Designing a minibinder for a fungal carbonic anhydrase

Our target is a carbonic anhydrase from Agaricales, with this sequence: MSTALVSGASTYETSPPIPSQELLDRNAKSAESHKIRVGLHDNWEKFPRNAIITCMDSRVHPHKQLGLADHDTTIIRNASGRVTELIDTILTSQYKGTRHFMLIKHTDCGGFYTTGPKFKEHFKAHAKNPDALDSLPAYSASDKRGFGDATIEQVVLSDVEYLRNSPLIFEETTISGWVFDDNTGKIRQVA

We start from this 65-residue minibinder: GRFLRDYAESRAEDVVDNFREFGLTLDDLDDFAERYLSSVAGVLGDEFVDRFRETYAEEREEFDR

The predicted pose of the binder on its target:
Amino acid sequence: MSTALVSGASTYETSPPIPSQELLDRNAKSAESHKIRVGLHDNWEKFPRNAIITCMDSRVHPHKQLGLADHDTTIIRNASGRVTELIDTILTSQYKGTRHFMLIKHTDCGGFYTTGPKFKEHFKAHAKNPDALDSLPAYSASDKRGFGDATIEQVVLSDVEYLRNSPLIFEETTISGWVFDDNTGKIRQVA
Amino acid sequence: GRFLRDYAESRAEDVVDNFREFGLTLDDLDDFAERYLSSVAGVLGDEFVDRFRETYAEEREEFDR
């Protein structure tokens, strides 16, 4: 073990323990009141017909912020809630019975601050092979990682209409688009 | 805006890449692109539509490769 662990809080510069013991202790405490939930793999007609697609941002907590009960929705998350990178998951969700997707983007999303050059610069500074992304067409576009100066409403509509018009989305599946306001905790429908 | 044009380029690339990845046909791709642009034009505007079409045309030429 290293002397860096004697400073109390773990530091990322000295190989902090991951997961931290505090995280494990909180899980152990939470488990004391855990209630068993029935698996839905034999009852797919009871699988949630609604799914939320939203950002991975740690400030977004759909169950808490939207007051969701167990099985009200599934939750699908990635960077910026970008649907074009979730197609396989969406196909799986429809297979399990999902017929409505709520696309929720939040107002302070990292997508409004990220640019392709910043993303590539950071990758090159940390990667084992700094040039690894250069050969991947999906990462050559400078703005694939951000929204540019599009408004949040424009970004939501863009993804909603992507799915609405996709031949991979069932005819009976419906899509709605929402904005989560990071300042108020409220959602509003925009599509 | 200039950044909205960059977003349009990215979306056009996404469309072509996704349809190729899932083995959809060129006819499916063209039908999608037309319906998609019609659906978003009123909100995303003419600069988005124009830039999308330019990038789409370039990407489309390579669709079967």
């Amino acid at each position: 073990m290293s002397t860096a662990l004697v400073s109390g809080a773990s530091t990322y510069e000295t190989s902090p323990p991951i997961p931290s013991q505090e995280l494990l202790d909180r899980n152990a405490k939470s488990a004391e009141s855990h209630k068993i939930r029935v698996g839905l793999h034999d009852n797919w007609e009871k699988f949630p017909r609604n799914a939320i697609i939203t950002c991975m941002d740690s400030r977004v907590h759909p169950h808490k912020q939207l007051g969701l009960a167990d099985h009200d929705t599934t939750i699908i998350r990635n960077a910026s809630g970008r649907v074009t990178e979730l197609i396989d998951t969406i196909l799986t969700s429809q297979y399990k019975g999902t017929r409505h997707f709520m696309l929720i983007k939040h107002t302070d999303c990292g997508g409004f601050y990220t640019t392709g050059p910043k993303f590539k610069e950071h990758f090159k500074a940390h990667a084992k092979n700094p040039d690894a992304l250069d050969s991947l067409p999906a990462y050559s576009a400078s703005d694939k990682r951000g929204f540019g100066d599009a408004t949040i409403e424009q970004v939501v509509l863009s993804d909603v209409e992507y799915l609405r018009n996709s031949p991979l989305i069932f005819e009976e599946t419906t899509i709605s688009g929402w904005v989560f306001d990071d300042n108020t905790g409220k959602i509003r429908q925009v599509a | 805006g200039r950044f909205l044009r960059d977003y349009a380029e990215s979306r056009a690339e996404d469309v072509v890449d996704n349809f190729r990845e899932f083995g959809l046909t060129l006819d499916d791709l063209d039908d999608f692109a037309e319906r998609y642009l019609s659906s978003v034009a009123g909100v995303l505007g003419d600069e988005f539509v124009d830039r999308f079409r330019e990038t789409y045309a370039e990407e489309r030429e390579e669709f079967d490769r």

All the structures here come from modelling, and the effects on binding are predicted from those models rather than measured.

The first candidate makes two swaps on the binder's first helix, Ser10Gln and Asp14Lys, and is predicted to weaken binding. Gln10 adds hydrogen bonds to the target backbone at Lys144 and Gly146. Meanwhile, reversing the charge at position 14 trades salt bridges with the target's Arg82 and Lys144 for one with Glu85, and drops a hydrogen bond to Thr84. That trade may be the cost, though we cannot separate the swaps. The starting design remains our baseline.

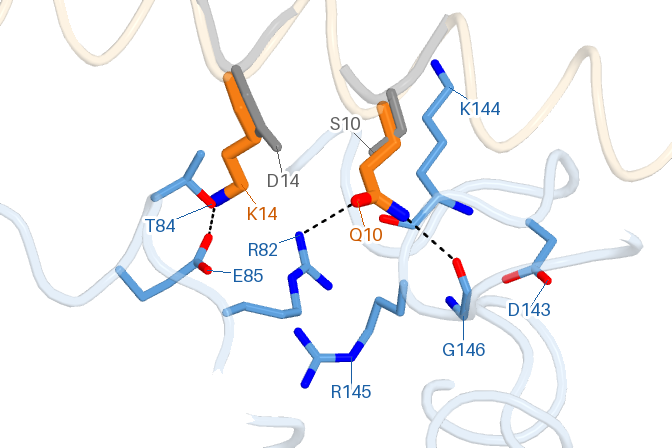
Ser10Gln and Asp14Lys near target Arg82, Thr84, Glu85 and Lys144, with old side chains in gray, new ones in orange and target residues in blue. In every panel, a dashed line is a polar contact in that particular model; the text follows the consensus of the predictions, so the two can differ.

Next come Arg11Ile and Val15Met, on the same helix, and the pair is favored by the calculation. Arg11 makes a salt bridge with the target's Asp159 and hydrogen bonds with Ser158, but also sits near the positive Arg82. Ile11 gives all that up to lie against the target's Tyr162, which Met15 touches just as the valine does. Less repulsion and more nonpolar cover for that ring plausibly outweigh the lost polar contacts. Both swaps enter the baseline.

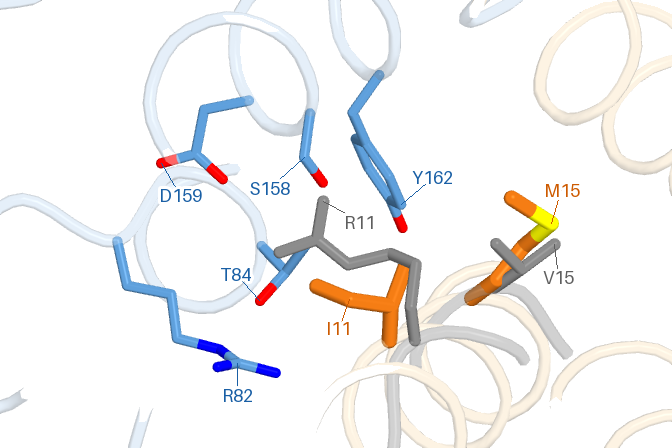
Arg11Ile and Val15Met beside target Arg82, Ser158, Asp159 and Tyr162.

Tyr7Val, a turn earlier in the helix, is predicted to impair binding. The tyrosine stretches across the target's Phe147, Ala150, Val155 and Ser158, and hydrogen-bonds to that serine. Valine reaches only Phe147. It seems too short for this surface, so we keep the tyrosine.

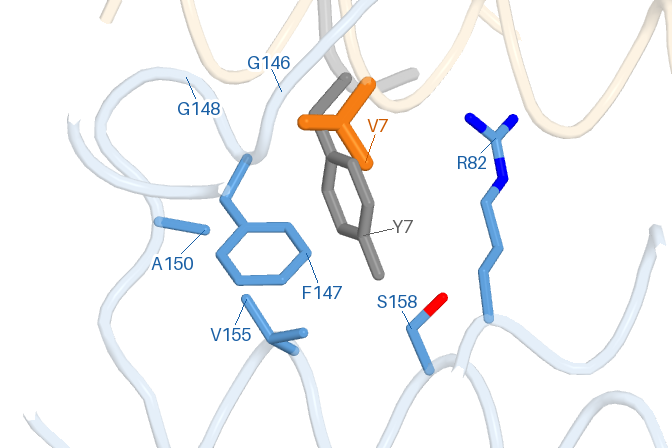
Tyr7Val with target Phe147, Ala150, Val155 and Ser158.

At the far end of the helix, Phe22Arg leaves predicted binding about the same. Phenylalanine rests on a hydrophobic patch formed by the target's Ile87, Leu91 and Leu168. Arginine holds on to Ile87 and forms a salt bridge with nearby Asp88, which may make up for the lost packing. The baseline stands.

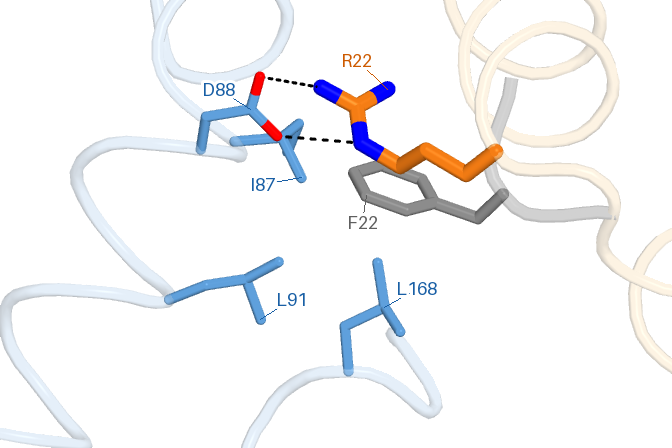
Phe22Arg among target Ile87, Asp88, Leu91 and Leu168.

Now take Tyr7Lys together with Asp14Asn. This candidate is strongly disfavored by the calculation. Lys7 replaces the tyrosine's broad contact with a hydrogen bond to the backbone of target Gly146. Asn14 still touches the target's Thr84, but no longer hydrogen-bonds to it and has no charge to pair with Arg82 and Lys144. Losses at both positions could contribute, and neither swap is kept.

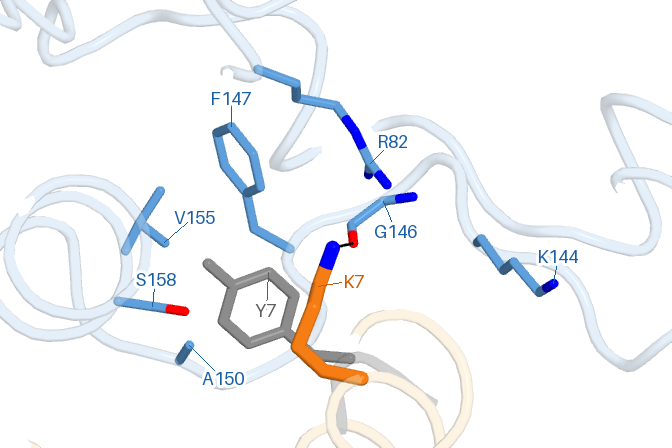
Tyr7Lys near target Gly146, Phe147, Ala150 and Ser158.

With Ser10Glu, binding is predicted to weaken. The serine hydrogen-bonds to the target's Arg82, whereas glutamate forms a salt bridge with it, and both touch Lys144. The binder's Glu13 also loses a hydrogen bond to target Ser142. An acid looks attractive beside these basic residues, and the contacts do not clearly explain why it does worse. Ser10 stays.

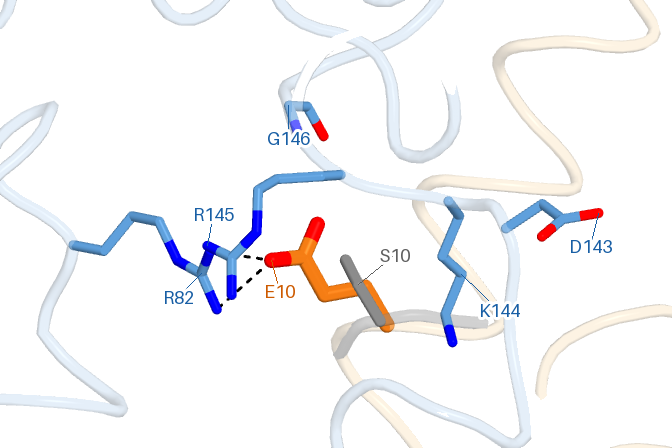
Ser10Glu alongside target Arg82 and Lys144.

Moving to the binder's opening loop, Phe3Thr is predicted to strengthen binding. Phenylalanine leans on the target's Asp149, while threonine only grazes Gly148 and Asp149. Next door, binder Arg2 gains contact with target Thr115, although farther away binder Arg35 loses a hydrogen bond to target Asn165. Perhaps the smaller residue lets the loop settle better; its own contacts do not account for the gain. Thr3 joins the baseline.

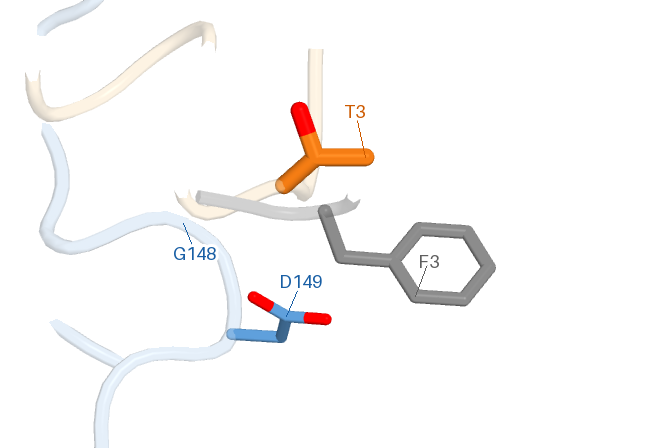
Phe3Thr next to target Gly148 and Asp149.

On the binder's second helix, Arg35Lys makes no appreciable difference to the calculation. Both side chains are long and positive, and both lie against the target's Asn165, so they appear to do the same job. We stay with arginine.

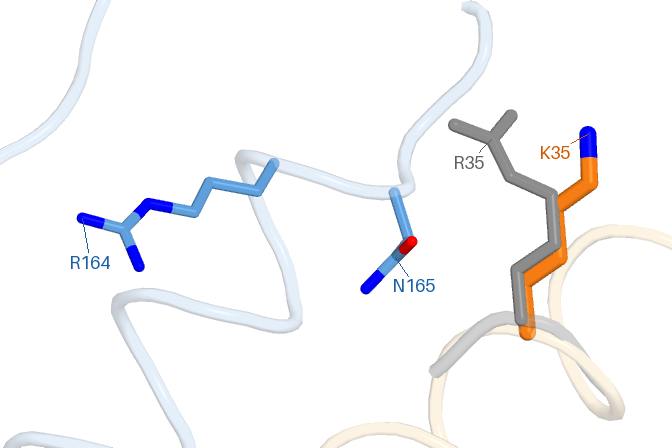
Arg35Lys by target Arg164 and Asn165.

The following candidate pairs Arg2Tyr with Arg35Lys, and predicted binding is essentially unchanged. In the opening loop, Tyr2 retains the contact with target Thr115 and the backbone link to Asp149. It also spreads onto Pro117, Asp143 and Lys144, and exchanges a hydrogen bond to the target backbone at Phe112 for others at Gly116 and Asp143. Lys35 again touches target Asn165. A wider footprint brings no evident benefit here, and neither swap goes forward.

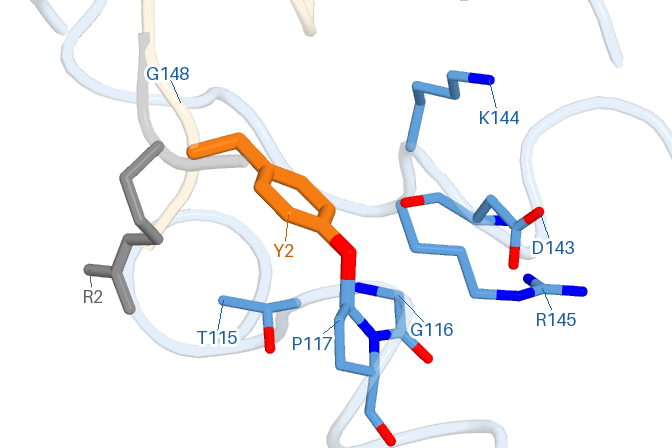
Arg2Tyr with target Thr115, Gly116, Pro117, Asp143 and Lys144.

Val40Tyr, on the second helix, is predicted to impair binding severely. Valine sits against the target's Glu161. Tyrosine keeps that contact and adds packing and a hydrogen bond at Leu157. But the binder's Val43 and Leu44 stop packing against target Gln154, and binder Leu4 loses its backbone hydrogen bond to target Asp149. The large ring probably disturbs how the whole binder sits. We keep valine.

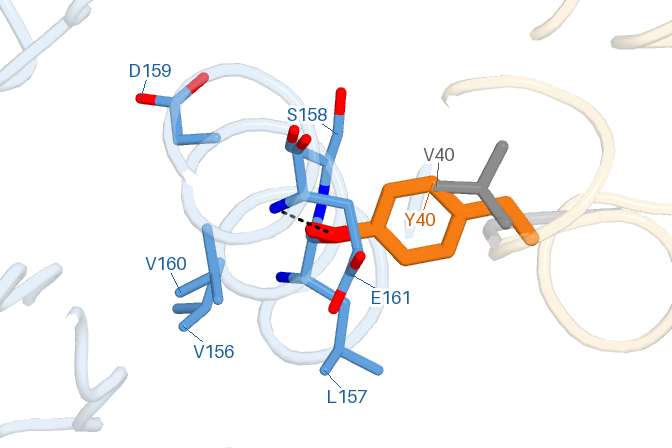
Val40Tyr beside target Leu157 and Glu161.

What about Phe32Asn, earlier in that helix? It comes out about level with the baseline. The phenylalanine touches the target's Tyr162, Asn165, Ser166 and Pro167, while asparagine merely brushes Asn165 through Pro167. Despite its broad contact, this ring appears dispensable. With nothing gained, though, Phe32 remains.

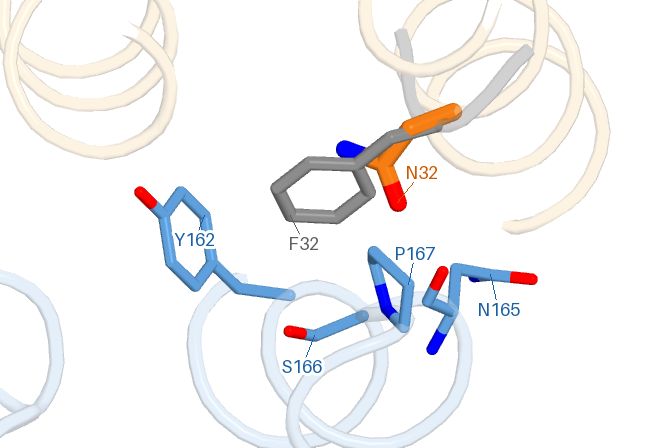
Phe32Asn near target Tyr162, Asn165, Ser166 and Pro167.

Back on the first helix, Tyr7Thr is predicted to weaken binding greatly. Threonine hydrogen-bonds to the backbone of target Phe147, but gives up the tyrosine's packing and its hydrogen bond to Ser158. As with valine, a short side chain seems unable to replace the ring's reach, even when it finds a polar partner. Tyr7 is retained.

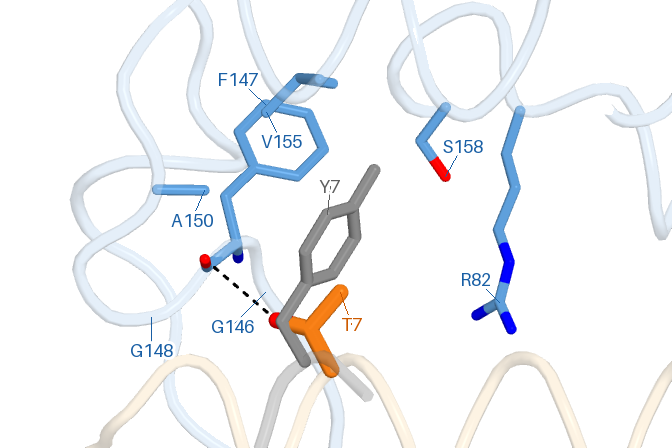
Tyr7Thr among target Phe147, Ala150, Val155 and Ser158.

Our next candidate changes both helices, with Phe19Arg and Phe32Leu, and the calculation disfavors it heavily. Phe19 rests against the target's Pro167, whereas Arg19 finds no lasting partner on the target. Leu32 keeps target Asn165, Ser166 and Pro167 but loses Tyr162. Since position 32 tolerates asparagine, suspicion falls on placing a charge at 19, beside a nonpolar surface, although that swap is not tested alone. We set both aside.

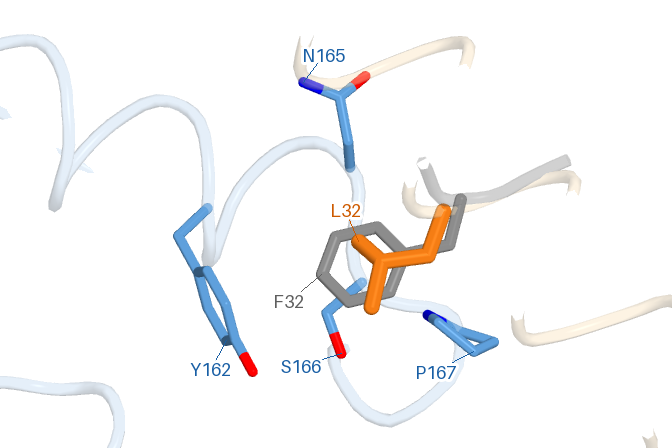
Phe32Leu with target Tyr162, Asn165, Ser166 and Pro167.

Phe19Tyr has little effect on predicted binding. Beyond the target's Pro167, the tyrosine reaches Ile87, Tyr162, Ser166 and Leu168, and hydrogen-bonds to the serine. However, binder Asn18 loses its hydrogen bond to target Tyr162, and binder Leu24 shifts from target Leu168 to Pro167. The gains and losses may cancel, and the baseline holds.

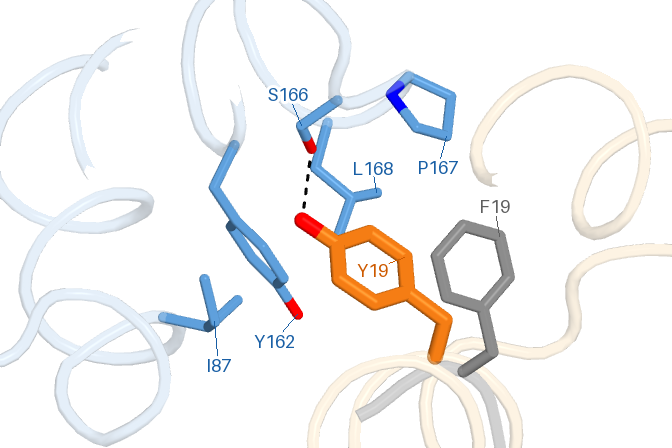
Phe19Tyr amid target Ile87, Tyr162, Ser166, Pro167 and Leu168.

For Tyr36Ile, in the middle of the second helix, the prediction is sharply impaired binding. The tyrosine hydrogen-bonds to the target's Ser158 and lies across Ser158, Glu161 and Tyr162. Isoleucine keeps only Tyr162. Packing is also lost between binder Ile11 and target Tyr162, and between binder Val43 and target Gln154, suggesting that Tyr36 helps seat both helices. It stays in place.

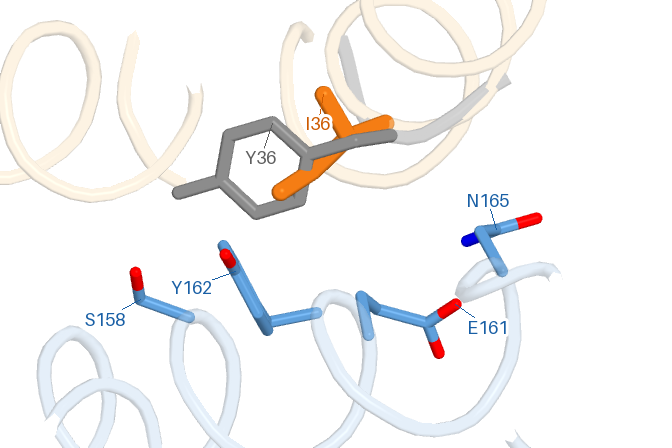
Tyr36Ile alongside target Ser158, Glu161 and Tyr162.

Phe19Leu, on the first helix, is roughly neutral in the calculation. Leucine meets the target's Pro167 just as phenylalanine does, and binder Leu24 now touches that proline too. A sizeable hydrophobic side chain seems sufficient here, with or without a ring. The swap is not adopted.

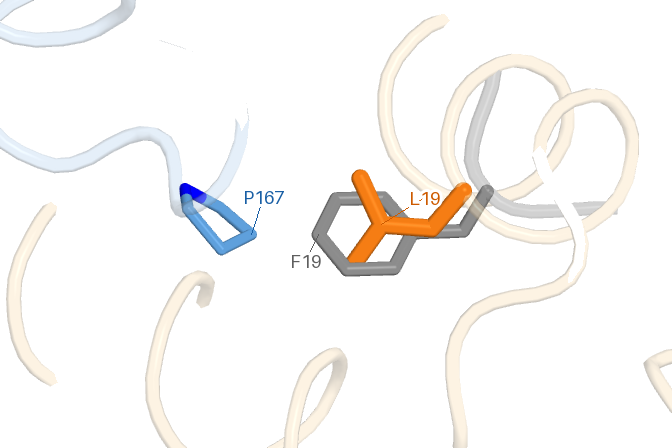
Phe19Leu next to target Pro167.

The best design overall therefore carries Phe3Thr, Arg11Ile and Val15Met. It is predicted to bind better than the starting design, and its interface is modelled with confidence.

Here is its sequence: GRTLRDYAESIAEDMVDNFREFGLTLDDLDDFAERYLSSVAGVLGDEFVDRFRETYAEEREEFDR

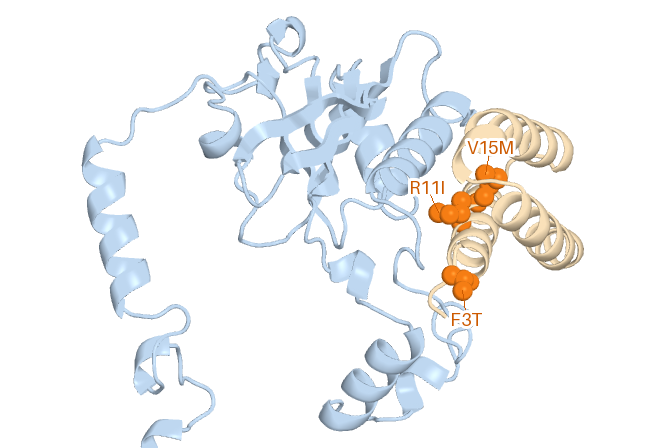
The whole final complex, with the target in pale blue, the binder in pale orange and the side chains changed by Phe3Thr, Arg11Ile and Val15Met as orange spheres.

So what does this target want from a binder? Above all, the predictions favor tyrosines at binder positions 7 and 36, each combining broad packing with a hydrogen bond to the target's Ser158. They favor nonpolar Ile11 and Met15, as a pair, against target Tyr162, and threonine over phenylalanine at position 3. Beside target Arg82, they prefer serine to glutamate at binder position 10, and probably an acid at 14, though that position changes only in combination with others.

The predictions leave more freedom elsewhere on the binder. Position 19 accepts phenylalanine, tyrosine or leucine, and, taken one at a time, 22 accepts arginine, 32 asparagine and 35 lysine. What they discourage is replacing either key tyrosine with a short side chain, putting a bulky ring in place of the compact Val40 and, less certainly, introducing a positive charge at 19. New contacts alone do not guarantee better predicted binding, so for each swap, we should also ask what the rest of the interface gives up.